# Designing a minibinder against major sperm protein

The site considered here, on major sperm protein from Rhabditida, posed a problem of polar chemistry. It was rich in lysine, arginine and asparagine, whose side chains are well served by water, so a binder had to replace the hydrogen bonds it displaced. Every structure and binding outcome below was computed, and none was measured.

Target sequence: MADAPPPEAAGAPPPDAAGGQAVLSIDPPVACVPASGGQSVHQVTNPTGLRLAFKVKSTNNNDYRLKPVYGIVEPSSATAIEITRSAGPPKEDKFVILFKEAPPNSDPATLFKDGTAIGEINLPVNAQ

Starting binder, 91 residues: MRRMTERARHLYKTAENAEELARKMKDPRERRYYLRRLRRVRRRIRRRGRYSRRDIREAMEALERVEEVKEYVTEWPVEGFLEELEELLRQ

In silico complex, binder last:
């Protein structure tokens, strides 16, 4: 076996990434909200020993509020994301939760200014 | 009633959201400046039912400044708004 290179800095998985990388998980795995407006609450779980920062992106920034847009999930911990939809026509949307390692005392909003992340998860949205 | 295209309605709503963010700016001169400009963007779009490159640039300018001073940006995807507006300028 050839020696692996140092851990990757952004977005690229290690070899055999299909099952080997520790990642945040989200439950429920789909956001269900009425098209007339509503709220969906999701638990983001960090099973790793690393402090992770996250950022939530949306394909529909005008119709959704995200609380919070940036956050921290401590090692072996979970936090909540609240998604609130304003009334509007049904549309296919999704959220992308980017994450990266967070140094102590770091501000997650500042951490994502350099455009880097070590991974992401998708959260599809059903609005009807 | 003035009919808007989907893209004009989108920019109108983005300008509305940018006004909410600009109201949180601490410097009263900047707050007044950007609120006035964003209101004019919305008025132009509403009256004409369409948008211009000026409308996009003025909305972007306000959001860029909000991003620079972001002491209160917690529930708003300001970077996402800017990405969408940059895409509109390319068309």
């Amino acid at each position: 076996m050839a020696d692996a290179p140092p851990p990757e800095a952004a977005g690229a998985p290690p070899p055999d990434a299909a099952g080997g990388q520790a990642v945040l998980s989200i439950d429920p795995p789909v956001a269900c909200v009425p098209a007339s407006g509503g709220q969906s609450v999701h638990q983001v779980t960090n099973p790793t020993g690393l402090r992770l920062a996250f950022k939530v992106k949306s394909t529909n920034n005008n119709d959704y509020r995200l609380k919070p847009v940036y956050g921290i999930v401590e090692p072996s911990s979970a936090t909540a994301i609240e998604i609130t939809r304003s009334a509007g026509p049904p549309k296919e949307d999704k959220f992308v939760i980017l994450f990266k390692e967070a140094p102590p005392n770091s501000d997650p909003a500042t951490l994502f200014k350099d455009g880097t992340a070590i991974g992401e998860i998708n959260l599809p949205v059903n609005a009807q | 009633m003035r009919r808007m295209t989907e893209r004009a309605r989108h920019l109108y709503k983005t300008a509305e959201n940018a006004e909410e963010l600009a109201r949180k700016m601490k410097d009263p001169r900047e707050r007044r400046y950007y609120l006035r400009r964003l209101r004019r963007v919305r008025r132009r779009i509403r009256r004409r039912g369409r948008y211009s490159r000026r409308d996009i640039r003025e909305a972007m300018e306000a959001l860029e400044r909000v991003e620079e001073v972001k002491e209160y940006v917690t529930e708003w995807p300001v970077e996402g708004f800017l990405e969408e507006l940059e895409e509109l300028l390319r068309q």

Each step mutated the incumbent, the best binder so far, and was compared with it.

## Step 1

The binder's first mutations were N to R at position 17 and F to A at position 81. N17, in helix 1, had hydrogen-bonded to target N62, while F81, in helix 4, had rested against target N61 and N62.

The predicted effect was strongly negative, and both were discarded. No reliable binding pose emerged, perhaps because two supports for the same asparagine patch changed at once.

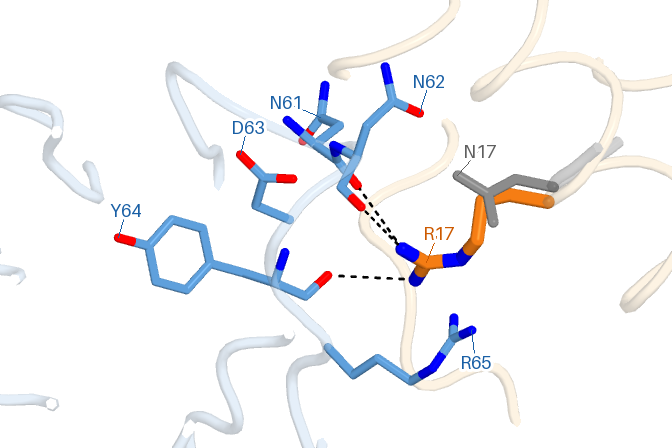
N to R at binder position 17 near target N61 to R65, with the old side chain gray, the new one orange and target residues blue. Here and below, any dashes link polar atoms that lie close in one sampled model; only those that persist from model to model count as bonds in the text.

## Step 2

This step combined E to Q at position 75, E to A at 79 and E to T at 84. Loop residue E75 had lain against target K67. In helix 4, E79 had formed a salt bridge with target K55, and E84 a hydrogen bond with target N61.

The variant came out behind in the prediction and was dropped. Its placement was uncertain, but removing three negative charges plausibly weakened attraction to this lysine-rich surface.

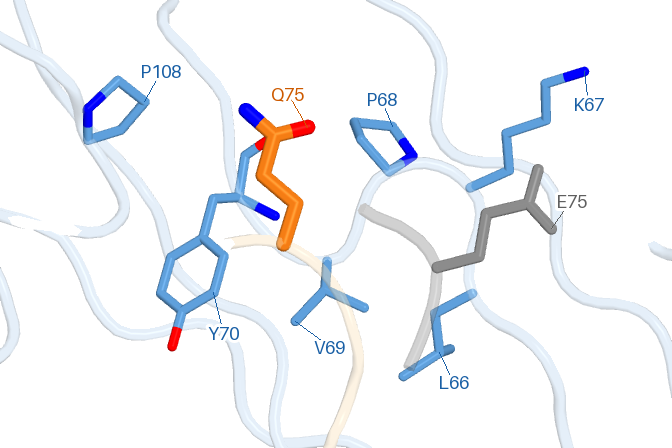
E to Q at position 75, overlaid on the earlier pose, near target K67 and V69.

## Step 3

The mutations were L to I at position 21, in helix 1, and K to R at loop position 70. Neither original residue had touched the target consistently.

The pair was predicted to improve binding and became the incumbent. I21 made no lasting contact, and R70 sat near the like charge of target K113, so the contacts did not explain the gain.

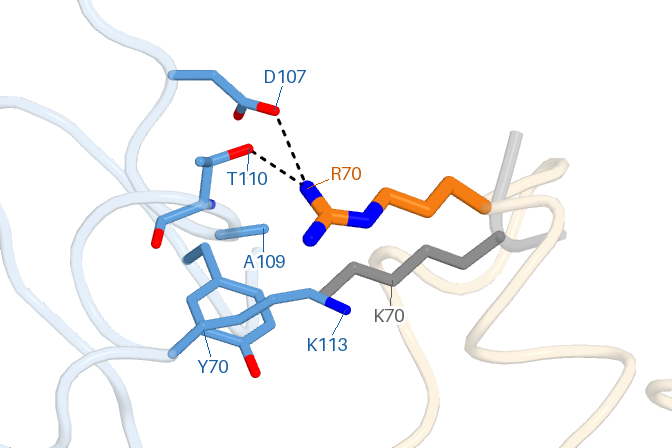
K to R at position 70, near target D107 and K113.

## Step 4

The binder loop received R to F at position 70 and E to K at 75. R70 had been near target K113, while E75 had leaned on target K67 and shared a backbone hydrogen bond with target L66.

Predicted binding was much weaker, and the incumbent stayed. No dependable pose was found, though repulsion between the new lysine and target R65 and K67 was a plausible cause.

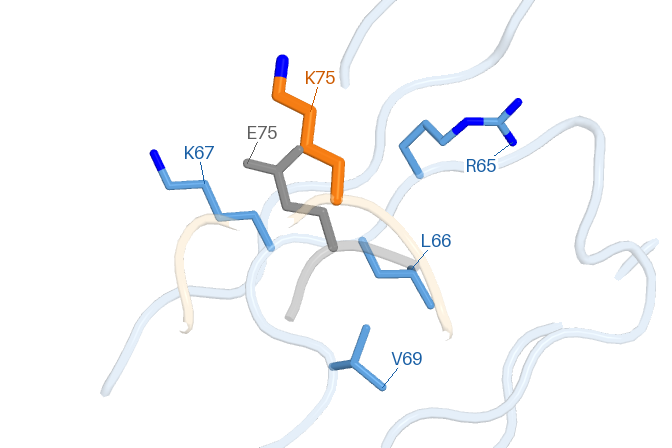
E to K at position 75, near target R65 and K67.

## Step 5

Three mutations came together: T to I at position 14, A to I at 59 and P to N at 77. T14, in helix 1, had made two hydrogen bonds to target N62, one involving backbone. A59, in helix 3, had no regular target partner, and loop residue P77 had rested on target N61.

The trio was predicted to boost binding and was carried forward. I14 kept only the backbone bond, I59 made no steady contact, and N77 hydrogen-bonded to target N61. That amide pairing may have helped, although its contribution was not isolated.

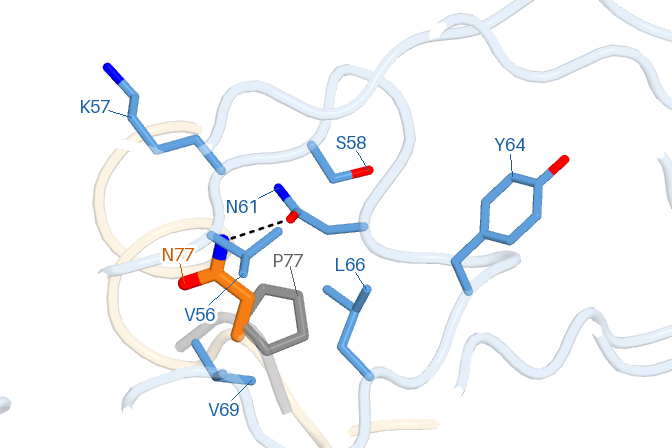
P to N at position 77, near target V56 and N61.

## Step 6

Next came H to T at position 10 and N to W at 77. H10, in helix 1, had made two hydrogen bonds to target N62, and N77 one to target N61.

These were predicted to impair binding and were not kept. T10 retained only the backbone bond. W77 spread over target K57, S58 and N61, with a backbone bond to the last, while binder E84 lost its bond to that asparagine. Added packing and a new salt bridge from binder E20 to target R65 apparently did not compensate.

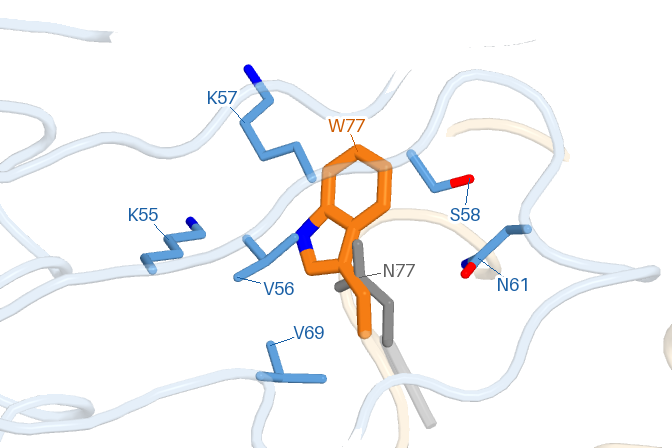
N to W at position 77, near target K57, S58 and N61.

## Step 7

This step made L to V at position 35, in helix 2, and E to R at 64, in helix 3. Neither residue had held a steady target contact.

The variant came out ahead in the prediction and took over as incumbent. The new side chains also lacked target partners, but binder E75 gained a salt bridge with target K67. Any benefit was presumably indirect.

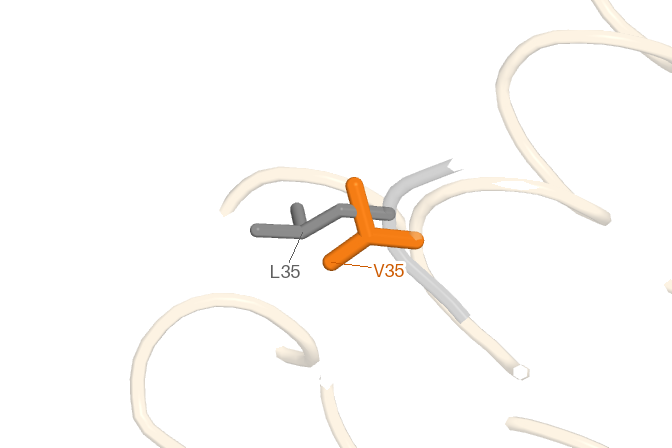
L to V at position 35, with no target residue near enough to draw.

## Step 8

The mutations were E to Q at position 75 and G to S at 80. Besides its backbone bond to target L66, E75 had packed against target R65 and K67 and paired with the latter's charge. G80, in helix 4, had only grazed target N61.

Predicted binding was far weaker, so neither was retained. Q75 kept the backbone bond and lysine packing but lost the salt bridge and arginine contact. S80 added nothing, and binder N77 lost its bond to target N61. Since glutamine resembles glutamate in shape, the missing charge was a likely contributor.

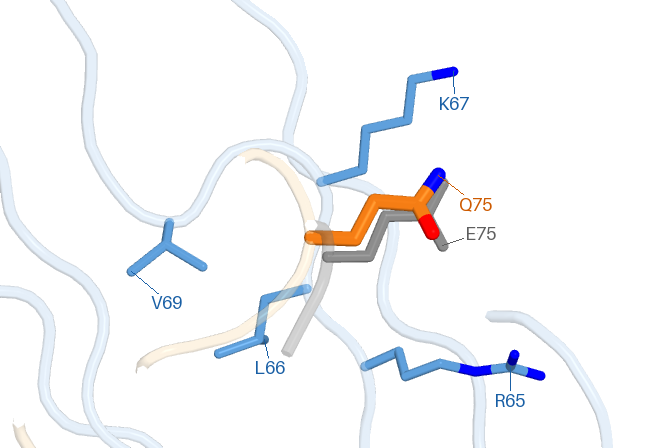
E to Q at position 75, near target R65, L66 and K67.

## Step 9

Here the binder took I to Q at position 14 and W to Q at 76. I14 had made a backbone hydrogen bond with target N62, and loop residue W76 had lain against target R65.

The pair was predicted to diminish binding greatly and was rejected. Both contacts survived, and binder E20 paired with target R65. However, binder E75 left that arginine, and binder N77 lost a bond the incumbent made to the backbone of target V56. Glutamine may have been a poor substitute for tryptophan's broad ring, which suits packing against arginine.

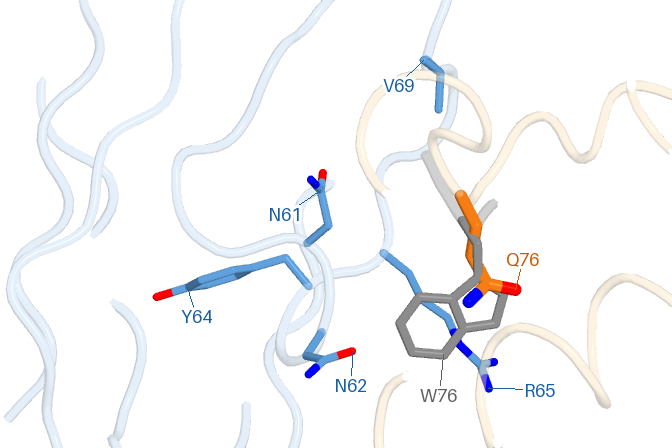
W to Q at position 76, near target R65.

## Step 10

This variant carried N to H at position 17, E to L at 75 and E to F at 84. N17 had hydrogen-bonded twice to target N62, E75 had engaged target R65 through K67, and E84 had bonded to target N61.

It came out far behind in the prediction and was set aside. H17 preserved both bonds, and L75 kept the packing and backbone bond without the salt bridge. F84 found no steady partner, and binder I14 lost its bond to target N62. Hydrophobic groups seemingly could not replace the two carboxylates.

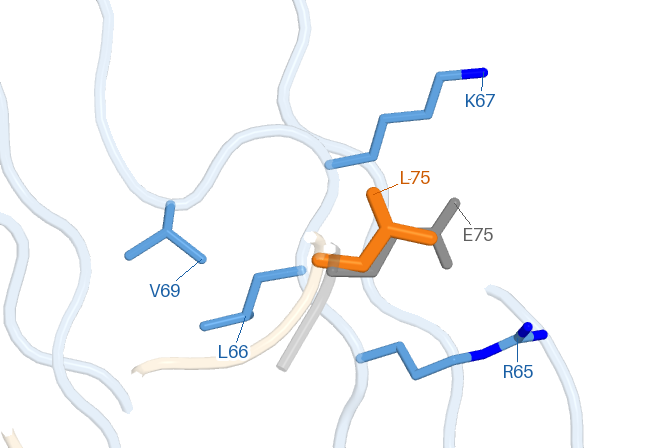
E to L at position 75, near target R65, L66 and K67.

## Step 11

The mutations were T to M at position 74 and F to Y at 81. Loop residue T74 had just brushed target V69, and F81 had covered target N61 and N62.

The predicted effect was negative, and the incumbent remained. Yet M74 made a backbone bond with target V69 and touched target Y70, while Y81 added hydrogen bonds to both asparagines. Binder I14 and N77 each lost a backbone bond, so the new contacts may have displaced better ones.

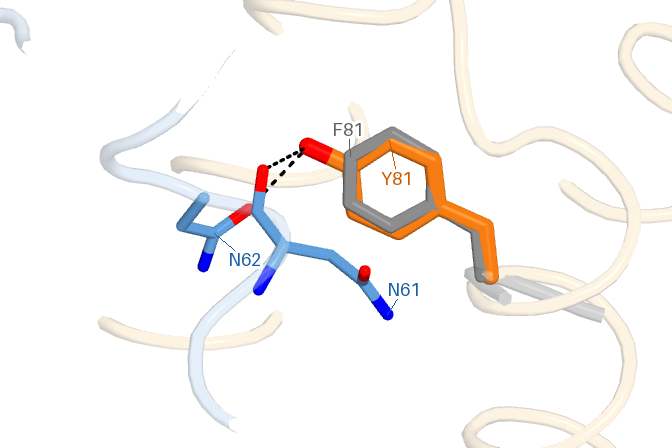
F to Y at position 81, beside target N61 and N62.

## Step 12

This step introduced E to P at position 75 and E to K at 79. E75 and E79 had formed salt bridges with target K67 and K55 respectively, and E79 had also hydrogen-bonded to target Y70.

The mutations were predicted to impair binding severely and were dropped. P75 kept its backbone bond and contact with target R65, while K79 rested on target Y70 near the positive target K113. Trading two salt bridges for a repulsion probably accounted for much of the loss.

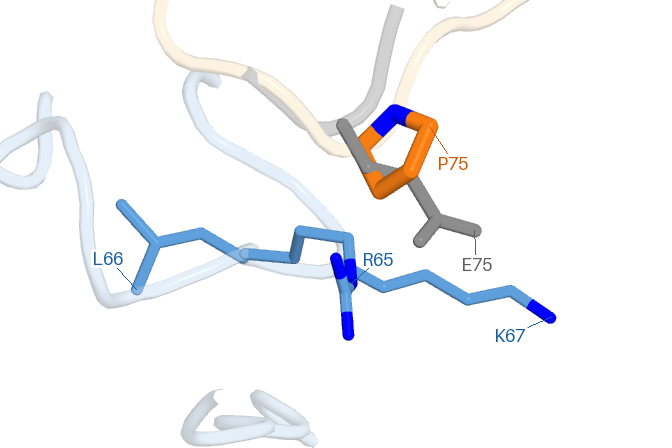
E to P at position 75, near target R65, L66 and K67.

## Step 13

The loop received R to Y at position 70 and N to Y at 77. In the incumbent, R70 had formed a salt bridge with target D107, and N77 had hydrogen-bonded to target V56 and N61.

Predicted binding was weaker, and both were discarded. Binder Y70 had no steady partner, and Y77 traded hydrogen bonds for packing on target K55, K57 and V69. Binder E75 switched its salt bridge from target K67 to R65. As in step 6, a large ring at 77 may have disturbed the polar network.

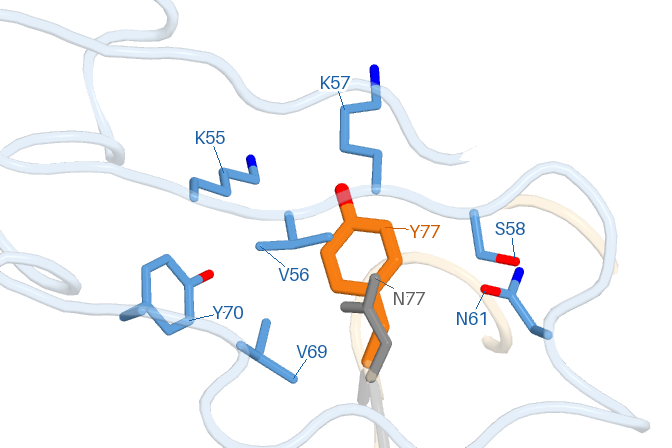
N to Y at position 77, near target K55, K57 and V69.

## Step 14

Helix 4 took E to Q at position 83 and E to Y at 84. E83 had only skimmed target K55, whereas E84 had hydrogen-bonded to target N61.

The predicted effect was heavily negative, so the incumbent stood. Neither replacement held a target contact, and binder N77 lost its bond to target V56. Losing both hydrogen bonds and two negative charges near the target's lysines was the likely cost.

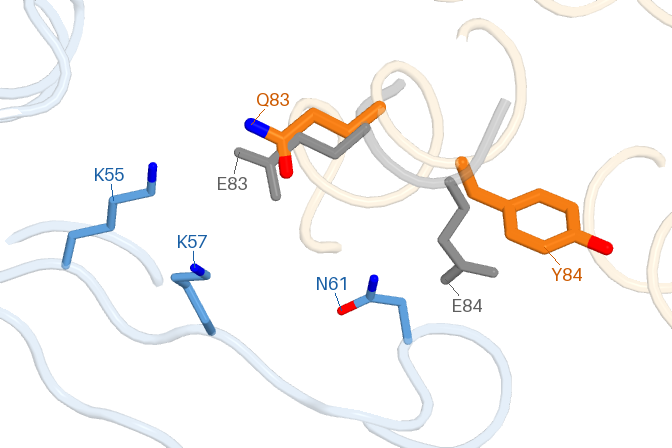
E to Y at position 84 and E to Q at 83, near target K55, K57 and N61.

## Step 15

The mutations were K to T at position 13 and E to R at 67. K13, in helix 1, had lain against target N62 and formed a salt bridge with target D63. E67, in helix 3, had no consistent target contact.

The pair was predicted to diminish binding and was not adopted. T13 kept the packing but not the bridge, and R67 found no partner. Binder E79 also lost its bonds to target K55 and Y70, suggesting that lost charge pairs mattered.

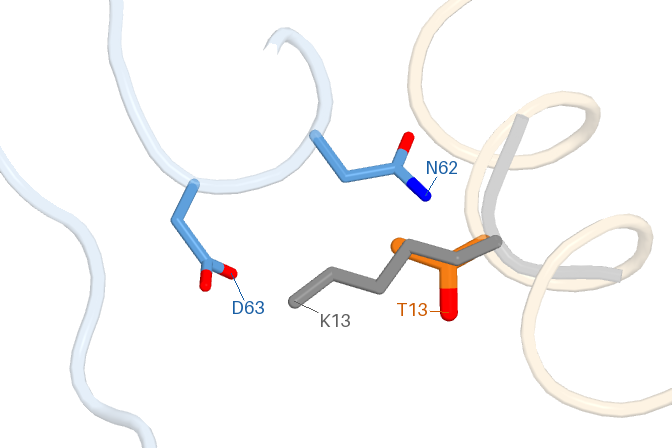
K to T at position 13, beside target N62 and D63.

## Step 16

This step paired E to P at position 67 with R to H at 70. E67 had lacked a target partner, while R70 had bridged to target D107.

The variant came out behind in the prediction and was dropped. Neither new residue contacted the target steadily, and binder E75 and N77 each lost a contact. Histidine, shorter and mostly neutral, probably could not sustain the bridge, and proline may have distorted helix 3.

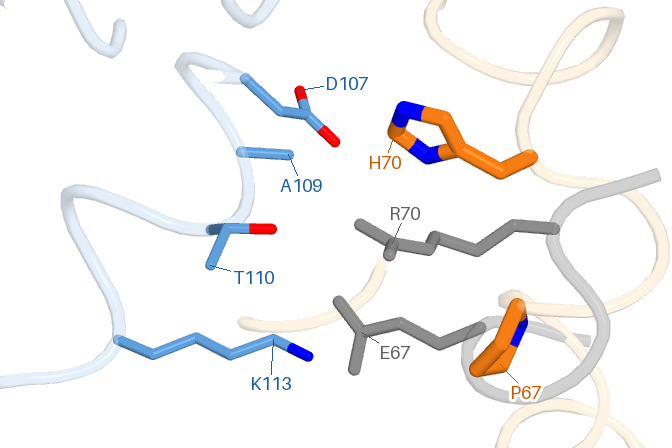
R to H at position 70 and E to P at 67, near target D107 and K113.

## The resulting binder

The best design was the incumbent from step 7, carrying the mutations of steps 3, 5 and 7. Its predicted binding was much stronger than the starting binder's, and its interface was modelled with confidence.

Final sequence: MRRMTERARHLYKIAENAEEIARKMKDPRERRYYVRRLRRVRRRIRRRGRYSRRDIREIMEALRRVEEVREYVTEWNVEGFLEELEELLRQ

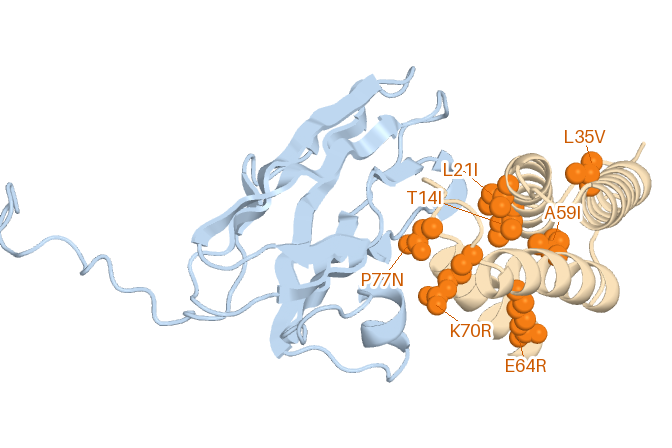
The final complex, with the target pale blue, the binder pale orange and side chains that differ from the start shown as orange spheres.

## What the predictions favored

Because mutations always came in groups, preferences at single positions remained inferences. The predictions favored matched charges: glutamates at binder positions 75 and 79 for target K67 and K55, lysine at 13 for target D63, and arginine at 70 for target D107.

Around the target's asparagines, they favored hydrogen-bonding side chains. Binder H10 and N17 held target N62, helped by a backbone bond at I14. Binder N77 and E84 held target N61, with N77 also reaching the backbone of target V56. Aromatic packing came from binder W76 on target R65 and binder F81 on both asparagines.

The predictions argued against neutralizing or reversing the interface glutamates, placing aromatic rings at binder positions 70, 77 or 84, and adding contacts at the expense of existing hydrogen bonds.